User: The target is a RelE/ParE family toxin from a type II toxin-antitoxin system of Alphaproteobacteria.

Target sequence: MRWEISRQASDDIDDIIRYTDTNLAADQTRDYVGGLFRSFDLLADNPEMGRVWAPERRCYIYRSHYVFYRIMTNYVVVSDIRNTRQALPEAWQTLR

Starting nanobody: QVQLQESGGGLVQAGGSLRLSCAASGGTIILYVIGWFRQAPGKEREFVAASNLFGGNTYYADSVRGRFTISRDNAKNTVYLEMNSLKPEDTAVYYCAANPLSSSIKIEESDYEFWGQGTQVTVSS

Folding the sequences together gives this model.
Amino acid sequence: MRWEISRQASDDIDDIIRYTDTNLAADQTRDYVGGLFRSFDLLADNPEMGRVWAPERRCYIYRSHYVFYRIMTNYVVVSDIRNTRQALPEAWQTLR
Amino acid sequence: QVQLQESGGGLVQAGGSLRLSCAASGGTIILYVIGWFRQAPGKEREFVAASNLFGGNTYYADSVRGRFTISRDNAKNTVYLEMNSLKPEDTAVYYCAANPLSSSIKIEESDYEFWGQGTQVTVSS
């Protein structure tokens, strides 16, 4: 199965890159971001492995980030990425 | 939002070479599938070449395969189209396009959300 990222997810990952470049060594940034992309490959191959968060919205935890995604007919869409220390939308916070 | 700016177009004689650049701002090119399209006068815009972030997946239209090479410089946030053995039929406005990253290459114009303004390439005989 294939994967795609939304524009929001693209912006979220760009924020992660800028944060890690500022706060981590370059090789640590490359490893973190590389592992994030490998998580997308894993989710595409195993689309139901993430926890159901809401209708058509699943959550997978990669290190310090929640990866939110949706399963489509022949691919998954990574919709947004949140730091695990951020407040979640109220509905999703109650599901934990 | 990512914004794209093409450059490097111009007039070149048949058999010549030209390198187009697509500089990105407001977004990081490793997070995008990048494609090149072209439009000759009176024709529809057509796919030329595309690459995703990881460089292993490149795709070329049959009309340019073996003559054109797409490449990127992530440090400069720039994608290139190296055009060799140019023919008069390569004359067109060339557009750089981007779409959020996916594991597959996109070849349809409608697959791309962000577009540059275009740069003219003219190949004289």

Advisor: The structures and effects described here come from a structural model, so they are plausible predictions that no measurement has verified.

User: Numbering each chain sequentially, what do the nanobody substitutions T28S and F114R do?

Advisor: T28 in CDR1 hydrogen-bonds to target D14, and F114 in CDR3 grazes target R7. The variant is predicted to bind more weakly, so the starting design remains the running best. S28 hardly reaches D14, and R114 puts a positive charge near R7. Either the lost bond or the repulsion could be responsible.

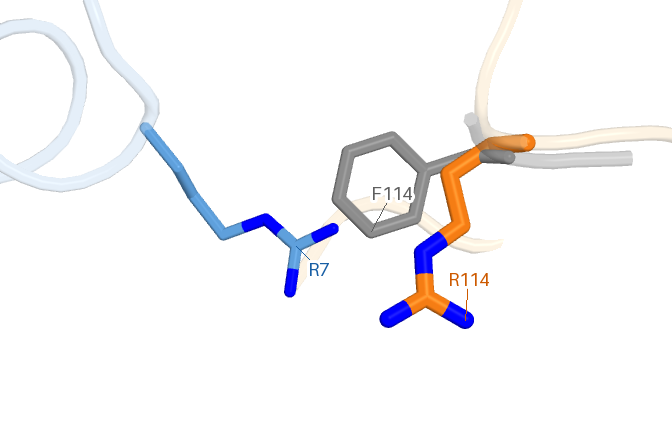
F114R beside target R7, with the old side chain gray, the new one orange and target residues blue. Throughout, dashed lines are the polar contacts of just the one model drawn; the text counts only contacts that most of the models share.

User: What about F54V with K106Q?

Advisor: F54 in CDR2 rests against target F37, while K106 in CDR3 forms a salt bridge with target E4 but sits near the positive R2. Predicted binding is about the same, and neither substitution is kept. V54 still meets F37, suggesting that a ring is unnecessary there. Q106 has no lasting contact, perhaps shedding an attraction and a repulsion together.

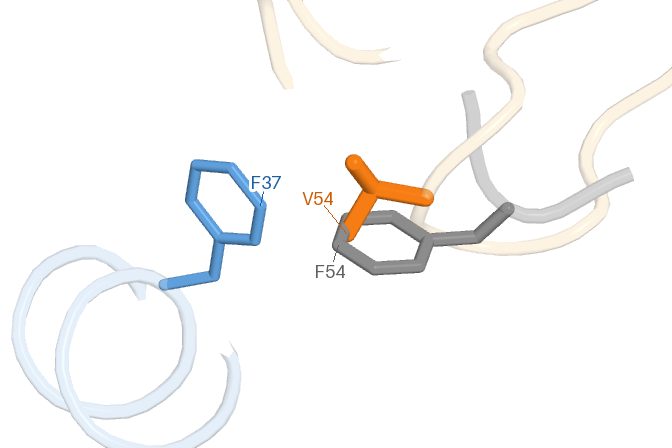
F54V beside target F37.

User: And L31A with S102E?

Advisor: L31 in CDR1 lies against the target's helical I13, D14 and I17, and S102 in CDR3 touches its E4. This variant is predicted to bind far more weakly and is dropped. The model cannot place it reliably, so its contacts are unknown. Alanine may leave a hydrophobic gap, and glutamate may repel E4.

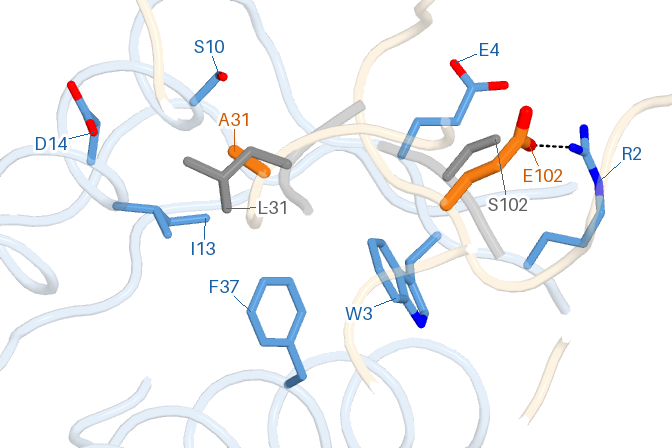
L31A and S102E with target residues including E4, I13 and D14.

User: How do L101K and S103Y fare?

Advisor: Both sit in CDR3. L101 nestles against target W3, I5 and F37 and pairs backbones with I5, while S103 touches W3 and hydrogen-bonds twice to its backbone. Much weaker binding is predicted, with no dependable pose. Lysine would bring charge into a hydrophobic patch, and tyrosine may crowd the paired backbones.

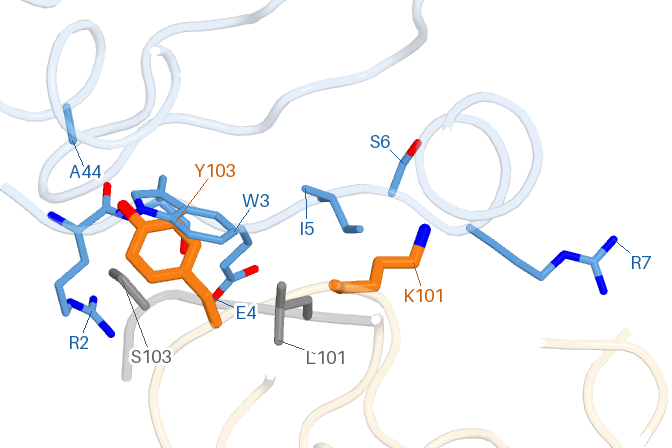
L101K and S103Y overlaid on the earlier pose, near target W3, E4 and I5.

User: What if S103E comes with S104G?

Advisor: S103 holds target W3, and its neighbor S104 only brushes target R2. The pair is predicted to bind far more weakly, and its placement is uncertain. Glutamate probably cannot mimic serine's short hydrogen bond, and glycine could loosen the loop.

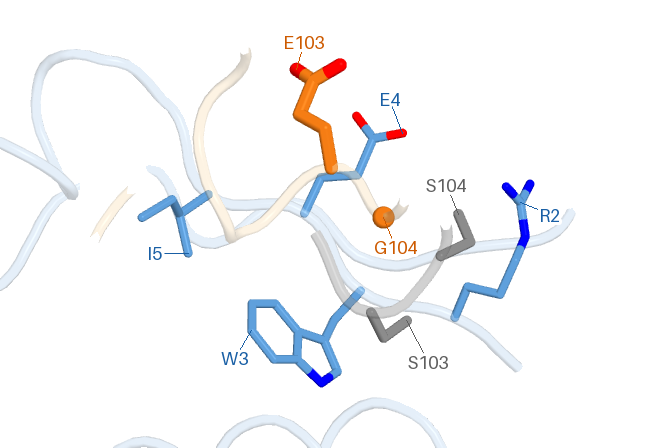
S103E and S104G overlaid on the earlier pose, along target R2 to I5.

User: What happens with P100L and E108R?

Advisor: In CDR3, P100 lies along target I5, S6 and R7, whereas E108 has no regular contact. The variant is predicted to bind more tightly and becomes the running best. L100 leans on R7 alone, R108 stays clear, and binder L31 now also meets target S10. Replacing proline might let the loop settle, but the contacts don't reveal which substitution helps.

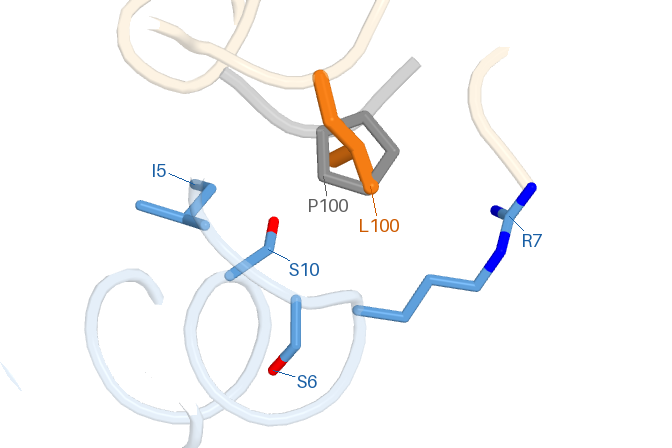
P100L beside target I5, S6, R7 and S10.

User: On that background, what do L31N and I105A do?

Advisor: L31 now covers target S10, I13 and D14, while I105 in CDR3 has no stable hold on the target. Predicted binding is much weaker, and no convincing pose emerges. Polar asparagine probably suits I13 poorly, though alanine could also alter the loop's shape.

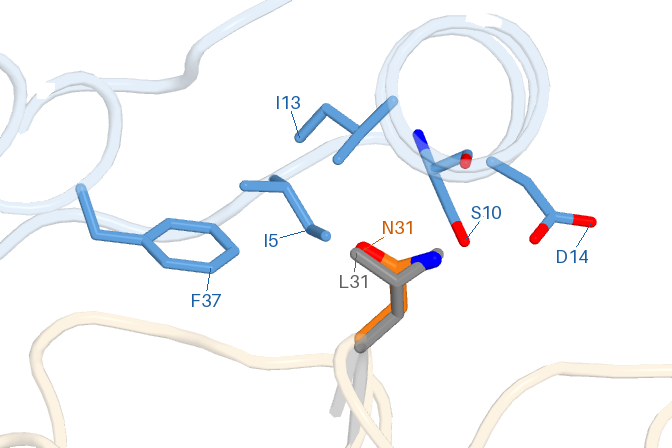
L31N overlaid on the earlier pose, near target S10, I13 and D14.

User: How about L31W with L101F?

Advisor: These leucines face the target's helix around I13 and its W3, I5 and F37 patch, respectively. With both replaced, the nanobody is predicted to bind far more weakly and has no settled position. The rings are hydrophobic but may be too bulky.

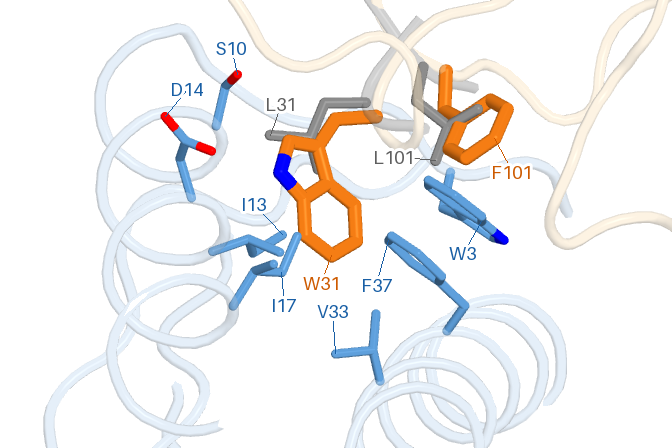
L31W and L101F overlaid on the earlier pose, near target W3, I13 and F37.

User: And L31G with S103T?

Advisor: L31 contacts the target's helix, and S103 bonds to its strand at W3. Again the prediction is much weaker binding, without a trustworthy pose. Glycine removes leucine's packing entirely, and threonine keeps a hydroxyl but adds a methyl that might not fit.

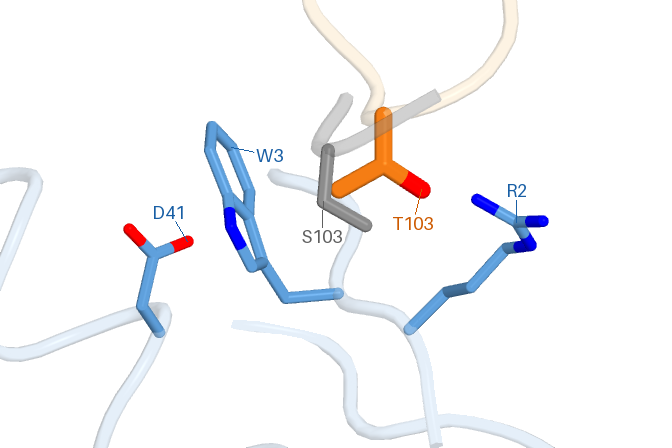
S103T with target R2, W3 and D41.

User: What do L100M and L101Y do together?

Advisor: L100 touches target R7, and L101 sits among target W3, I5 and F37. The variant is expected to bind far more weakly, with its contacts unresolved. Methionine is a mild change, so the larger, more polar tyrosine is the likelier cause, although neither is tested alone.

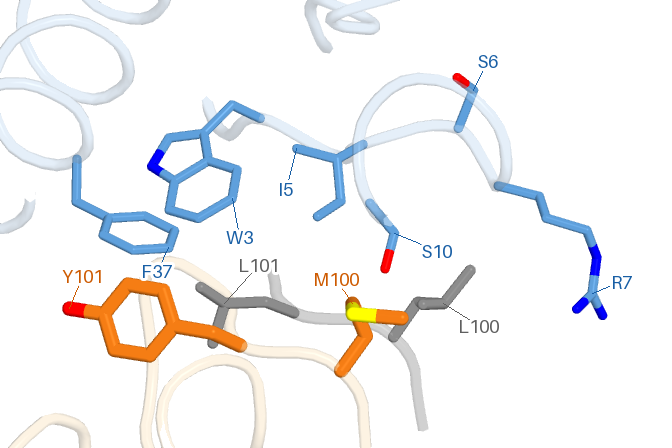
L100M and L101Y with target residues including W3, I5, R7 and F37.

User: What about F54Y with S103A?

Advisor: F54 meets target F37, and S103 hydrogen-bonds to target W3. Binding is predicted to be much weaker, and the pose is unreliable. Alanine lacks the hydroxyl that bonds to W3's backbone, while tyrosine adds one beside a nonpolar surface. Either could hurt.

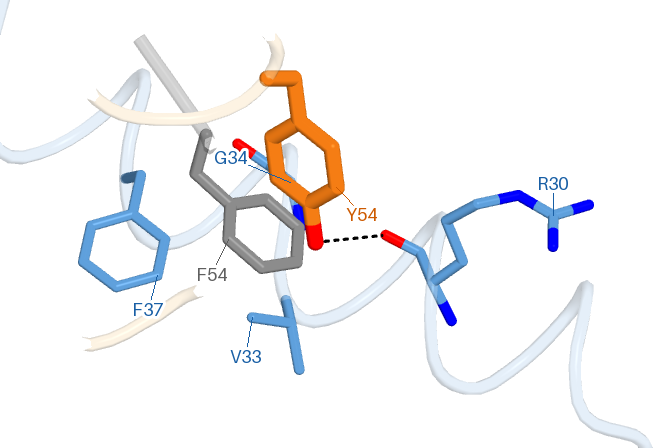
F54Y near target R30, V33, G34 and F37.

User: How does N57S with L100F turn out?

Advisor: N57 in CDR2 makes no consistent contact, and L100 touches only target R7. Tighter binding is predicted, making this the running best. F100 spans target I5, R7 and S10, and the binder's framework Q1 gains a hydrogen bond to R7. S57 stays off the target, so the ring's broader packing is the likelier explanation, though unproven.

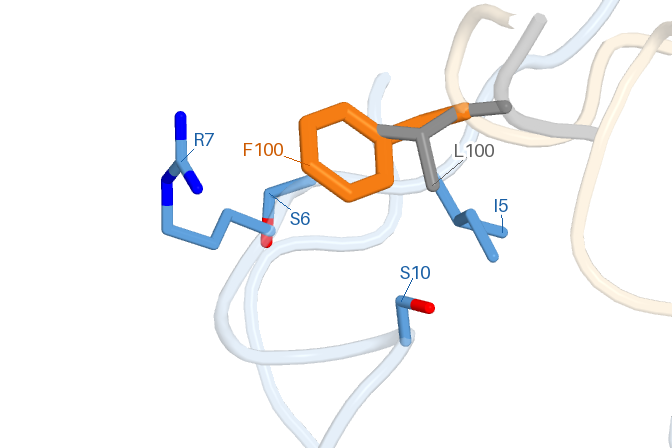
L100F beside target I5, S6, R7 and S10.

User: From there, what do L31H and Y32T do?

Advisor: L31 now touches target I13, D14 and F37, and Y32 in CDR1 skims target S10. This variant is predicted to bind far more weakly than the running best and cannot be placed with confidence. Histidine may be too polar here, and losing tyrosine could unsettle the loop.

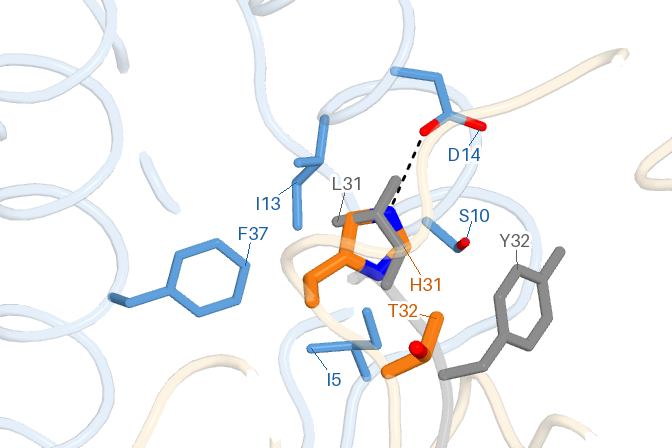
L31H and Y32T with target residues including S10, I13, D14 and F37.

User: And Y32H with F54K?

Advisor: Y32 has just that light contact with target S10, while F54 lies on target F37. The model predicts much weaker binding and finds no clear pose. A charged lysine plausibly makes a poor replacement at this hydrophobic contact, though histidine may share the blame.

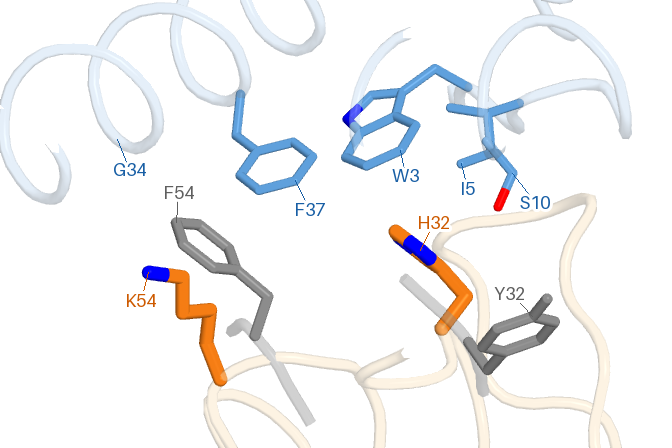
Y32H and F54K overlaid on the earlier pose, near target S10 and F37.

User: What about I30S with F100H?

Advisor: I30 in CDR1 rests on target I17, and F100 covers target I5, R7 and S10. Far weaker binding is expected, with no reliable placement. Both substitutions make a hydrophobic contact more polar, which probably costs packing.

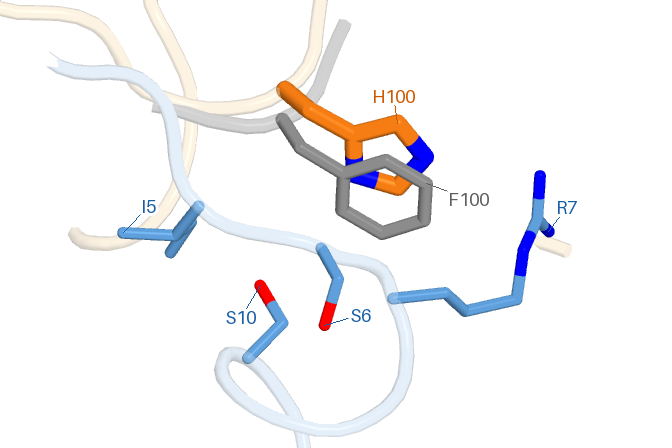
F100H beside target I5, S6, R7 and S10.

User: How do T28N and Y32V fare?

Advisor: T28 hydrogen-bonds to target D14, and Y32 grazes target S10. The pair is predicted to bind much more weakly, leaving the pose uncertain. Asparagine may miss threonine's bonding geometry. Every variant replacing Y32 also fares badly, hinting at a supporting role that its slight contact doesn't explain.

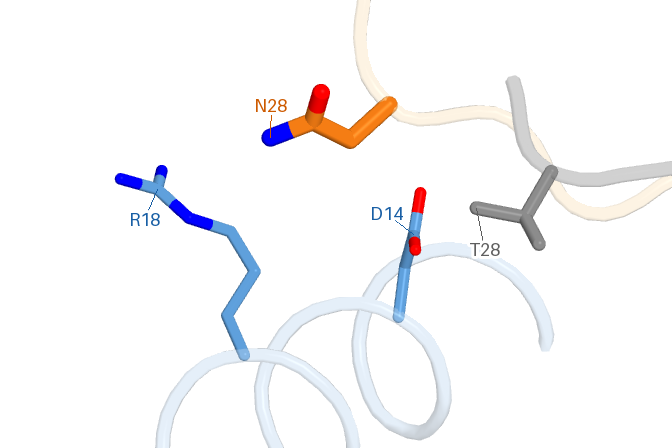
T28N overlaid on the earlier pose, near target D14 and R18.

User: What happens with L31I and S103Y?

Advisor: L31 meets target I13, D14 and F37, and S103 pairs with target W3. Predicted binding is far weaker, with no dependable pose. S103Y appears in an earlier weak variant too, so its bulk is suspect, but isoleucine's different branching could also matter.

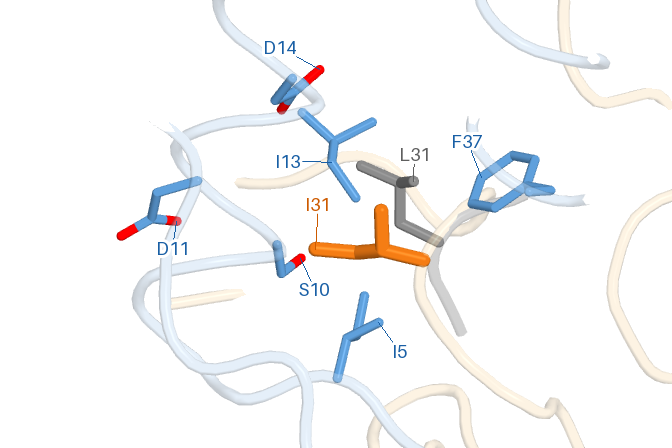
L31I overlaid on the earlier pose, near target I13, D14 and F37.

User: And F54L with I105V?

Advisor: F54 contacts target F37, and I105 has no persistent contact. This variant is predicted to bind more tightly and takes over as the running best. L54 reaches both W3 and F37 on the target, while V105 stays clear. Leucine may fit this patch better than a rigid ring or the shorter valine, though an indirect effect of I105V remains possible.

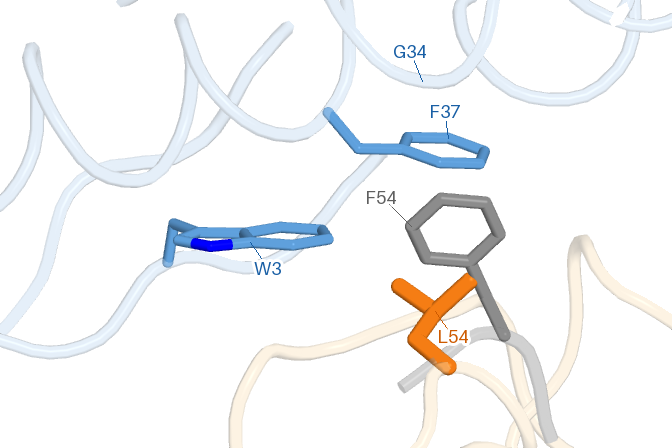
F54L with target W3, G34 and F37.

User: Which design is best overall?

Advisor: That last variant, which carries F54L, N57S, P100F, I105V and E108R. It is predicted to bind far more tightly than the starting design, with a confidently modelled interface.

Final sequence: QVQLQESGGGLVQAGGSLRLSCAASGGTIILYVIGWFRQAPGKEREFVAASNLLGGSTYYADSVRGRFTISRDNAKNTVYLEMNSLKPEDTAVYYCAANFLSSSVKIRESDYEFWGQGTQVTVSS

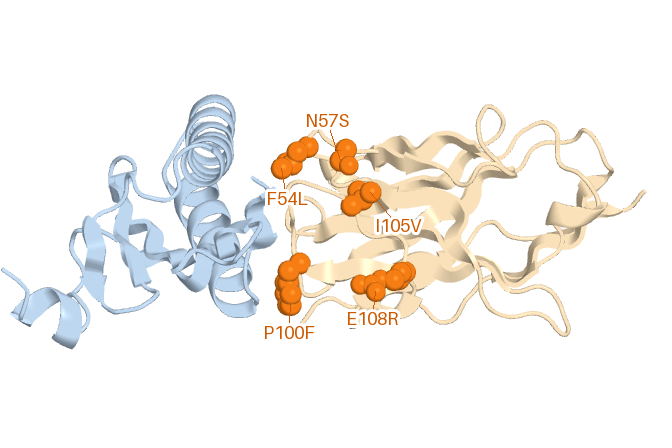
The final complex, with the target pale blue, the nanobody pale orange and side chains that differ from the start as orange spheres.

User: What does this target want from a binder?

Advisor: The predictions favor a CDR3 that pairs with the target's strand, with L101 bonding to the backbone of target I5 and a small serine at 103 bonding to that of W3. Around this they favor hydrophobic packing: binder L101 and L54 on target W3 and F37, binder L31 on target I13, I17 and F37, and binder F100 across target I5, R7 and S10.

Polar contacts complete the modelled interface. Binder T28 hydrogen-bonds to target D14, and binder K106 and E113 form salt bridges with target E4 and R7, although the K106 bridge appears dispensable.

The predictions argue against polar or charged residues at the hydrophobic positions, larger rings at 101, like charges near target E4 or R7, and replacing the binder's L31, Y32 or S103. Because every variant changes two residues, each single-position preference remains an inference.